The starting design is a 65-residue helical minibinder, modelled against a peptidase from the Parcubacteria group.

The target's sequence: MTKYVLHGGFTSPKNEWNRTFYEEIGRDVPDGGTVLLCYFASQDDDNSGRVEQDSANLREQSHGKKFNFLVATKEDFVAQLAQSDAVYFRGGSTEKLLTAFRSYPNLKSLLEGKTVAGSSAGAYMLSTFCAAHSTSEAREGLGILPLRLICHSESAELPPSVQSVAELQKLDKNLELVVLKDFAWKVLRI

The binder's starting sequence: MLSIKEQYEAILKFLREHLDDSDVLRIVRKKFPEAMKDLSETMPFGKPNDPEDLIFAVKKRLKEL

Co-folded model of the target and the binder:
């Protein structure tokens, strides 16, 4: 059974919703376990600030457990994931993230039995269909989760495009529609 | 010529309109070099690497202005 933790976006602010998101990522990671941090959606090569921020947040919510952190690289991803109890796909560019993982035909099986967290673009990648924010068409995720996903719902800053949401609501109505506001998160066990 | 505050407000508008562009941060850095310099001088930690981080940093800075 794989635990998916989907976050609606904006993980940098310090608030109770984000605190509990980081707590949930670490909940099933054993003492001495490993968390893989993936920043392939980033628009900048230097992610050292994100590594420091995310590792500190995870440590603060570890309830006394000690975690090891790996930072994903494209060259070592499969080996790094194999060593990890959890992986966190932080947001950024949905297209960069999808491009990075289209060549990984077994990603779903590689994730089995782990905690898999995704925020914004990271959550969109895991979905079958997802919203867009400055274009009019819904997007196709990797299809790891059988759902249609909207992040940043009702966001003052980054609302999804009305047109993409309208299209998404009509696509494949047999798939659950999951709607997440900024800071909101949801757990799925499959 | 836009004030620093007006430049920050323009950055927020631009980000909303171009969020799905995987190059949007590079473009913002080029179009608004004065604001990005001001931001870096007031935020030495947590360099914004995506639009969400940049929006958070800009909004925090705007409250100070």
């Amino acid at each position: 059974m794989t635990k998916y933790v989907l976050h609606g976006g904006f993980t940098s602010p310090k608030n109770e919703w984000n605190r509990t998101f980081y707590e949930e990522i670490g909940r099933d990671v054993p003492d001495g376990g490993t968390v893989l941090l993936c920043y392939f959606a980033s628009q900048d090569d230097d992610n050292s600030g994100r590594v420091e921020q995310d590792s500190a947040n995870l440590r603060e919510q570890s309830h006394g457990k000690k975690f090891n952190f790996l930072v994903a690289t494209k060259e070592d991803f499969v080996a790094q994931l194999a060593q990890s109890d959890a992986v966190y796909f932080r947001g950024g560019s949905t297209e960069k993230l999808l491009t990075a993982f289209r060549s990984y035909p077994n990603l779903k099986s590689l994730l089995e039995g782990k905690t898999v967290a995704g925020s914004s673009a990271g959550a969109y990648m895991l979905s079958t269909f997802c919203a867009a924010h400055s274009t009019s068409e819904a997007r196709e995720g990797l299809g790891i989760l059988p759902l249609r996903l909207i992040c940043h719902s009702e966001s003052a800053e980054l609302p999804p495009s009305v047109q993409s949401v309208a299209e998404l609501q009509k696509l494949d109505k047999n798939l659950e529609l999951v709607v997440l506001k900024d800071f909101a998160w949801k757990v799925l066990r499959i | 010529m836009l004030s620093i505050k007006e430049q920050y407000e323009a950055i927020l508008k631009f980000l909303r309109e171009h969020l799905d562009d995987s190059d949007v941060l590079r473009i913002v850095r080029k179009k608004f070099p004065e604001a990005m310099k001001d931001l870096s001088e007031t935020m030495p930690f947590g360099k914004p690497n995506d639009p969400e981080d940049l929006i958070f940093a800009v909004k925090k800075r705007l409250k100070e202005l």

All the structures and binding effects described here are computed, and none has been measured.

The binder sits on a surface made mostly of loops. Its fourth helix, from E52 to K59, lies along the target's G9 to P13 stretch and reaches H152, E157 and L158, while R16 in its first helix also pairs with E157. The binder loop carrying L19 and D20 meets the target's A132 to T135 segment. The start of the binder's second helix and a later loop, around N49, gather at the target's Q43 and D44. Each variant is made from the best design so far, the current lead, and is compared with it.

The first variant is D20->H, and the predicted effect is strongly negative. The binder's aspartate hydrogen-bonds to the backbone of the target's H133, S134 and T135 and forms a salt bridge with R139. With histidine, the binder has no reliable modelled placement. A small carboxylate is well suited to gathering backbone NH groups beside an arginine, and a bulkier, mostly neutral ring probably cannot do the same.

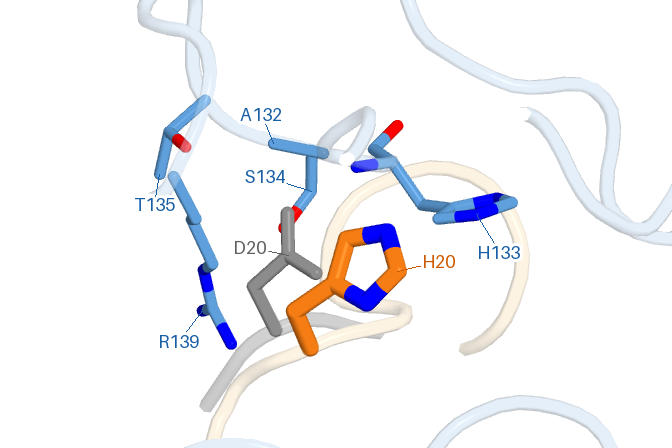
D20->H, with the variant laid onto the earlier design's pose near the target's A132 to T135 and R139; the old side chain is gray, the new one orange and the target's residues blue. In every panel, a dashed line is a polar contact in that particular model; the text goes by what most predictions agree on, which may be fewer bonds.

E52->N has a large negative predicted effect. The binder's glutamate rests against the target's G9, F10 and H152, making hydrogen bonds to the F10 backbone and to S120 and H152. Asparagine is shorter and uncharged, and the complex no longer settles into a trustworthy arrangement. Lost reach, lost charge or both could be responsible.

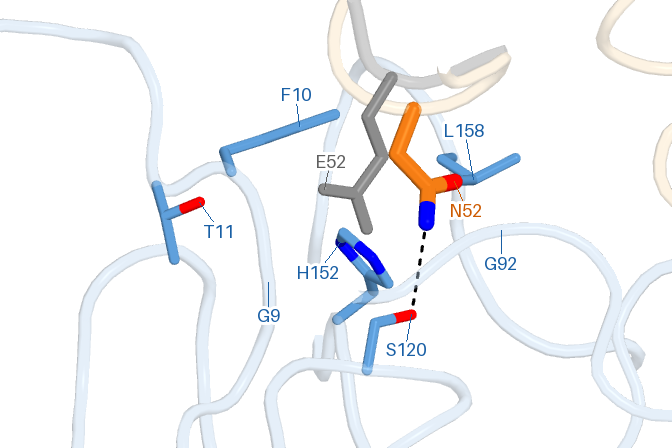
E52->N among the target's G9, F10, T11, G92, S120, H152 and L158.

For D53->Q, the predicted effect is negative. The binder's aspartate forms salt bridges with the target's R50 and R90 and a hydrogen bond with S12. Glutamine only grazes those residues. A neutral amide cannot form a salt bridge, so the likely cost is leaving the arginines without this acidic partner.

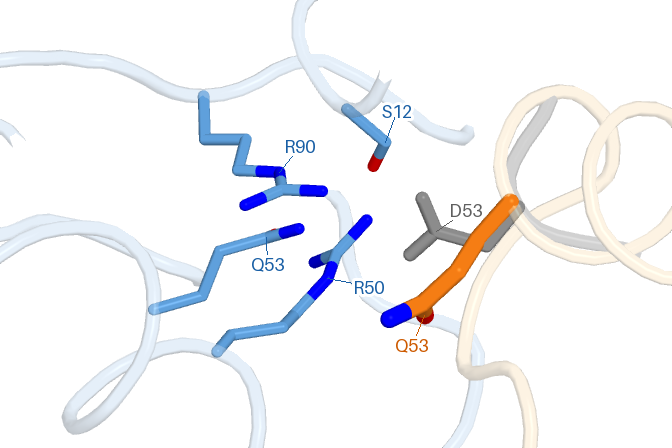
The binder's D53->Q beside the target's S12, R50, Q53 and R90.

L25->Y also comes out negative in the prediction. At the start of the binder's second helix, leucine lies against the target's Q43 and hydrogen-bonds to it through the backbone. Tyrosine keeps the packing but loses that bond. The binder's D21 picks up a backbone bond to Q43, while D20 gains one to the target's S93 and gives up several contacts with S134. The larger ring may be nudging the neighboring loop out of position.

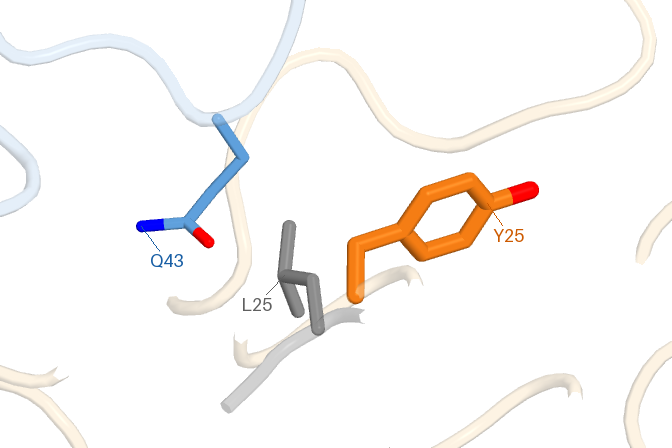
L25->Y next to the target's Q43.

With E52->K, the predicted effect is sharply negative. The glutamate's bonds to the target's F10 backbone, S120 and H152 give way to no dependable binding position at all. Lysine can donate hydrogen bonds but cannot accept them, which plausibly makes it a poor match for a site that accommodates a carboxylate.

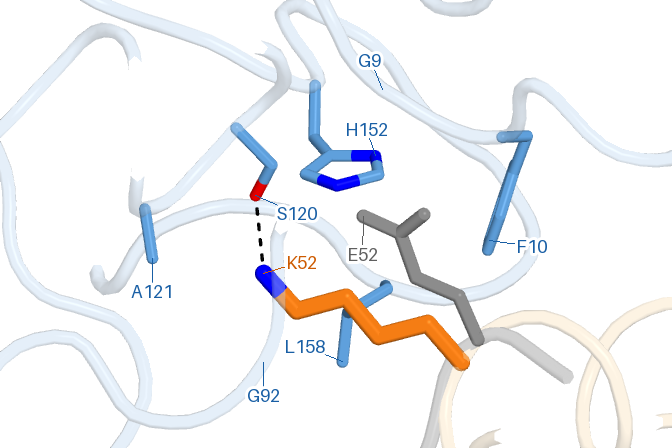
E52->K with the target's G9, F10, G92, S120, A121, H152 and L158.

The predicted effect of D23->E is positive. This binder loop residue only brushes the target's Q43, both as aspartate and as glutamate, so the contacts do not explain the gain. The change is kept, and this variant becomes the current lead.

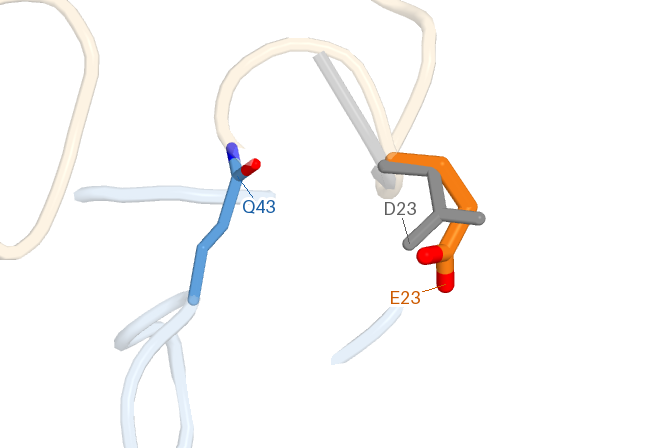
D23->E near the target's Q43.

One position earlier, S22->D gives a strongly negative predicted effect. The binder's serine touches the target's K96. Aspartate keeps that contact and adds a hydrogen bond to S93, while the binder's D20 loses its packing against A132. These small shifts hardly account for so large a drop. One possibility is that another negative charge unsettles a binder loop already holding D20, D21 and E23.

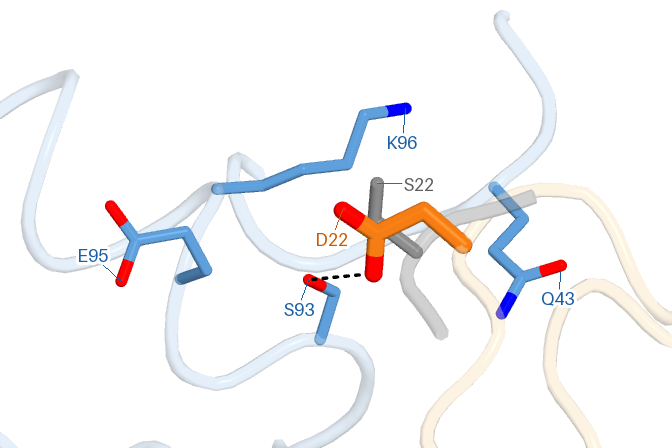
S22->D among the target's Q43, S93, E95 and K96.

E52->R is predicted to have a heavily negative effect. Where glutamate bonds to the target's F10 backbone and H152, arginine leaves the binder without a convincing fit. Like lysine, it brings a long, positive hydrogen-bond donor to a place that appears to need an acceptor.

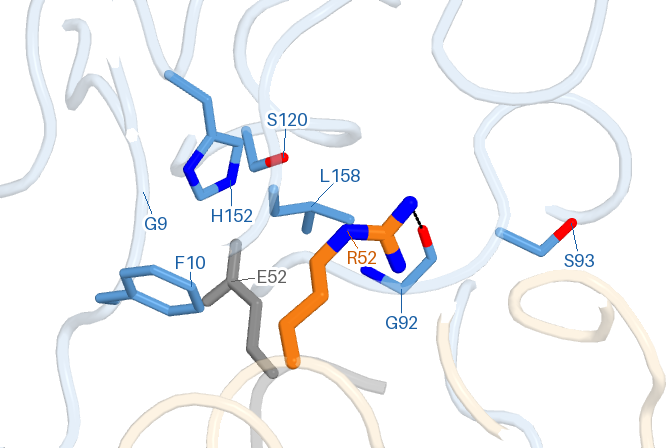
E52->R surrounded by the target's G9, F10, G92, S93, S120, H152 and L158.

For K59->E, the predicted effect is large and negative. The lysine, further along the binder's fourth helix, lies against the target's E157 and forms a salt bridge with it. After the change, the binder's placement becomes uncertain. Reversing the charge removes an attraction and probably sets two carboxylates against each other.

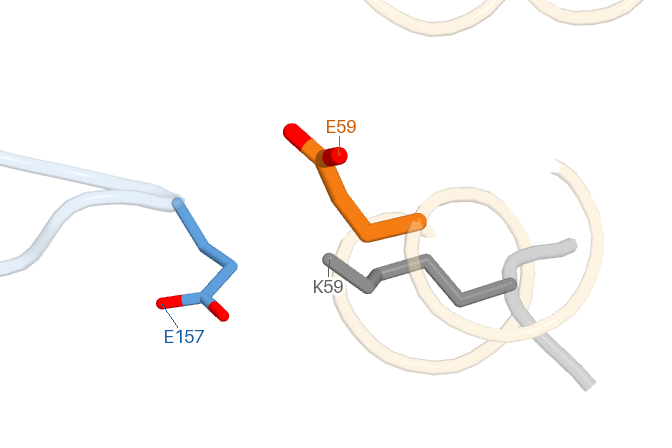
K59->E opposite the target's E157.

E52->D has a strongly negative predicted effect. Aspartate keeps the charge and is just one methylene shorter, yet no credible complex emerges to replace the one in which glutamate bonds to the target's F10 and H152. Charge alone is therefore not enough. The carboxylate seems to need the full length of glutamate to reach its partners.

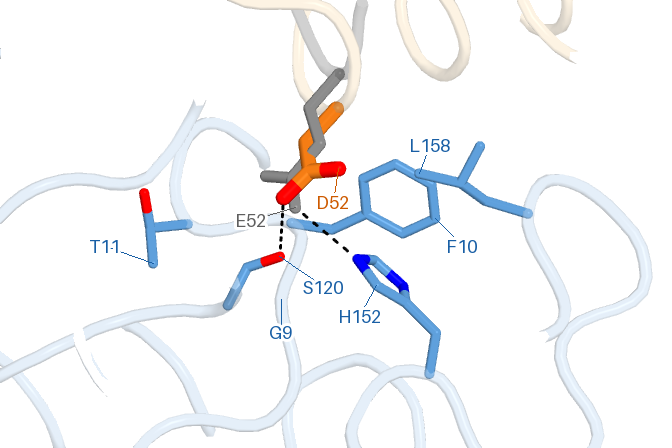
E52->D with the target's G9, F10, T11, S120, H152 and L158.

The predicted effect of D21->E is negative. The binder's aspartate makes only glancing contact with the target's Q43 and S134, and glutamate skims Q43 alone. So little changes at the interface that the cause is unclear. The same substitution that helps at position 23 hurts here, perhaps through the shape of the binder's own loop.

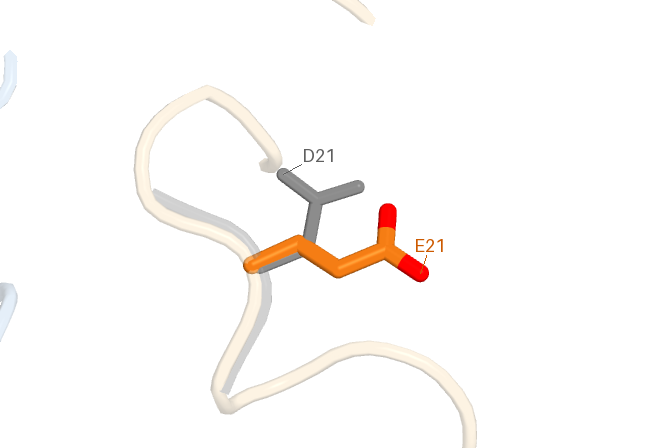
D21->E, with no target residue close enough to be drawn.

I55->V has a positive predicted effect. In the binder's fourth helix, isoleucine nestles against the target's F10, E157 and L158, and valine reaches all the same residues with one carbon fewer. Elsewhere, a hydrogen bond between the binder's N49 and the target's S42 disappears. The contacts offer no clear reason for the gain, though a smaller hydrophobic group may let the helix sit more comfortably. V55 joins E23 in the current lead.

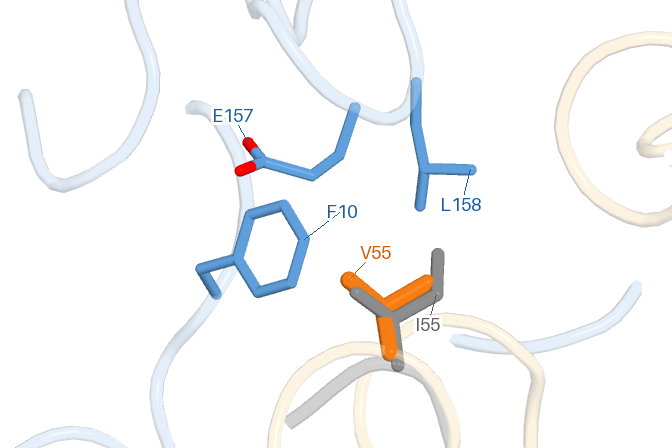
I55->V against the target's F10, E157 and L158.

With K47->Q, the predicted effect is roughly neutral. The lysine, in a binder loop, forms a salt bridge with the target's D44, whereas glutamine makes no lasting contact. The binder's F45 gains some packing against the target's G49. Either that compensates or this salt bridge is worth little, as is common for exposed ion pairs. The current lead keeps K47.

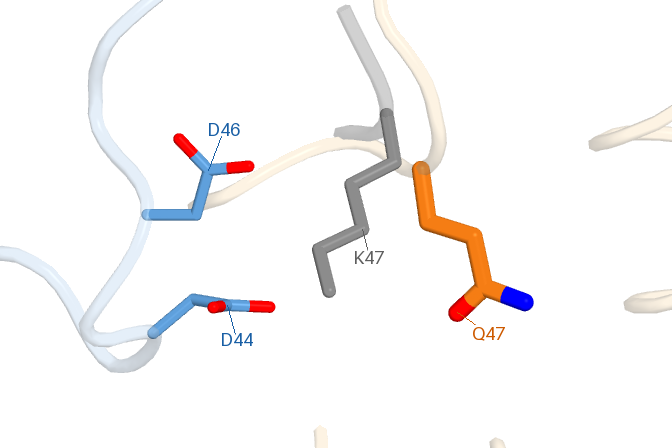
K47->Q near the target's D44 and D46.

Next is L19->A, whose predicted effect is negative. The binder's leucine lies against the target's H133 and L158. Alanine retains the H133 contact and the backbone bond to S134 but no longer reaches L158. The neighboring D20 also loses hydrogen bonds to S134 and the T135 backbone, although the binder's E17, D21 and N49 gain bonds of their own. Leucine probably both covers a hydrophobic spot and steadies the loop that presents D20.

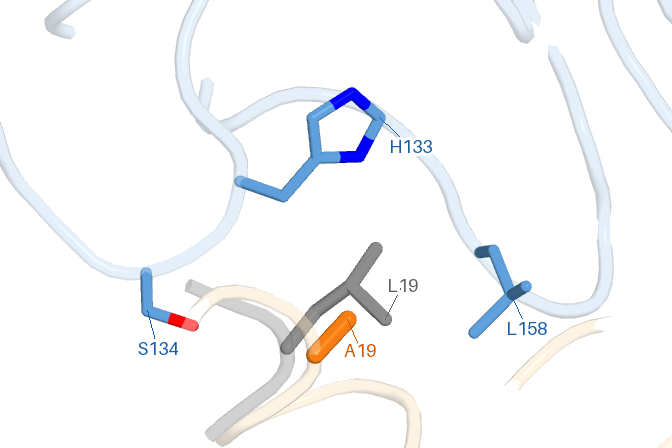
L19->A beside the target's H133, S134 and L158.

For N49->G, the predicted effect is positive. The binder's asparagine touches the target's D44 and R50 and hydrogen-bonds to N47 and the D46 backbone. Glycine gives all that up, keeping only the backbone-to-backbone bond with Q43. The binder's R29 and D50 also lose their salt bridges, to D44 and R50 respectively.

In exchange, the binder's D50 and P51 settle against the target's G91 and G92, and its F45 against the target's G49. Glycine allows backbone angles that other residues resist, so the loop may now fit more closely, and that could outweigh the lost polar contacts. The current lead takes on this change as well.

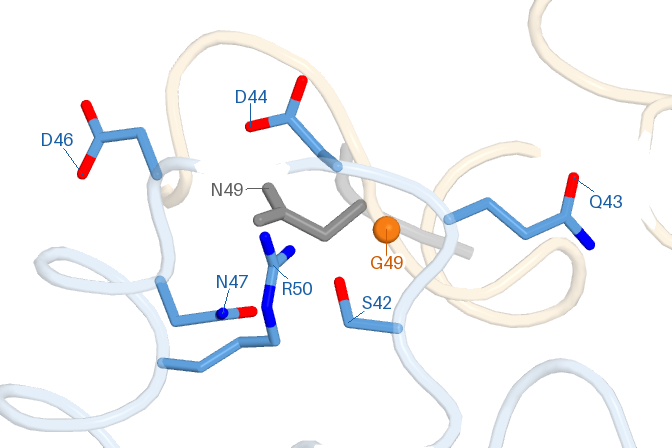
N49->G among the target's S42, Q43, D44, D46, N47 and R50.

L25->K produces a large negative predicted effect. Lysine preserves the leucine's packing and backbone bond with the target's Q43 and adds a salt bridge to D44, but it also puts a positive charge close to the target's R50. Other salt bridges form, from the binder's R29 to D44 and from its D50 to R90, while its D20 loses the R139 salt bridge and a hydrogen bond to T135. Repulsion may contribute. Since tyrosine here also disturbs D20, the shared problem may be that a longer side chain shifts that loop.

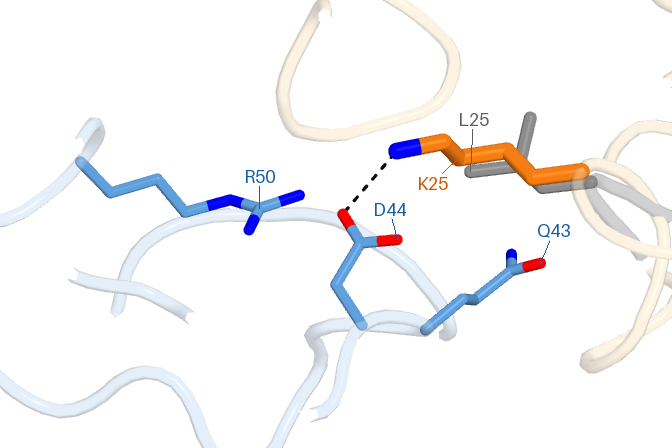
L25->K with the target's Q43, D44 and R50.

The predicted effect of E52->L is strongly negative. Leucine does occupy the site, resting against the target's F10, H152 and L158, but it loses the glutamate's contact with G9 and its hydrogen bonds to the F10 backbone and H152. The binder's D20 also drops a bond to T135, while its R29 regains the salt bridge to D44. Hydrophobic packing appears to be no substitute for the polar bonds here.

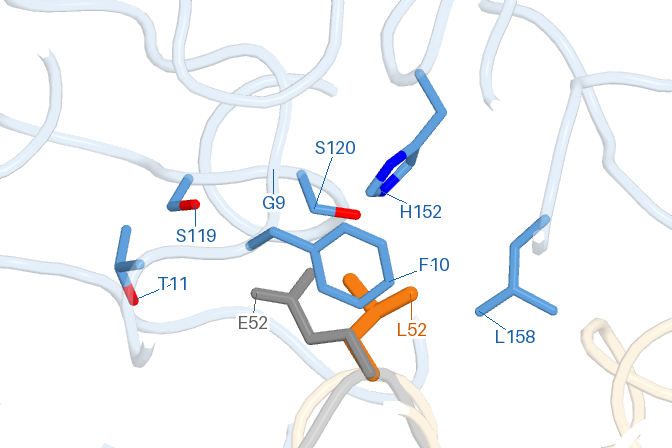
E52->L among the target's G9, F10, T11, S119, S120, H152 and L158.

The best design overall carries D23->E, I55->V and N49->G. It is predicted to be far better than the starting design, and its interface is modelled with confidence.

Its sequence: MLSIKEQYEAILKFLREHLDDSEVLRIVRKKFPEAMKDLSETMPFGKPGDPEDLVFAVKKRLKEL

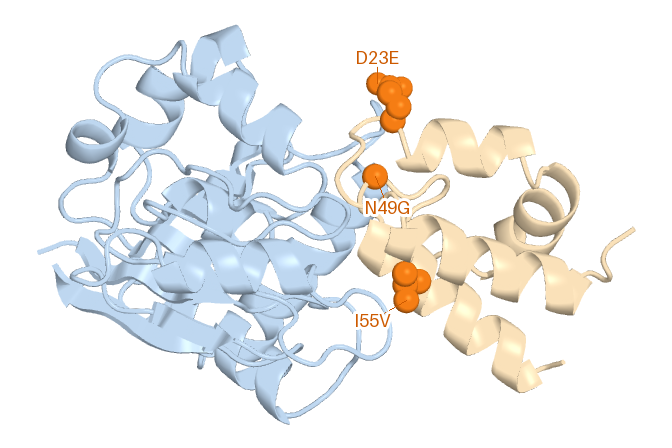
The whole final complex, with the target in pale blue, the binder in pale orange and the side chains that differ from the start as orange spheres.

The predictions favor a binder with precisely placed acids. Position 52 needs glutamate, apparently for both its reach and its ability to accept hydrogen bonds at the target's F10 and H152: shorter, positive and hydrophobic replacements all fare much worse. Aspartate is favored at 20, against the H133 to T135 backbone and R139, and at 53, beside S12 and R90. Opposite the target's E157, the binder should keep a positive charge at 59. Its R16 pairs with the same residue, though that position is untested.

Around these anchors, the predictions favor leucine at binder positions 19 and 25, a compact valine at 55 against the target's F10 and L158, and glycine in the loop at 49. Glutamate is preferred at 23 and aspartate at 21, for reasons the contacts leave open, while 47 tolerates glutamine in place of lysine. The changes to avoid are an acid at 22 or 59, tyrosine or lysine at 25, and trimming 19 to alanine. An added hydrogen bond or salt bridge is no guarantee of better predicted binding, especially when the binder's D20 loses contacts along the way.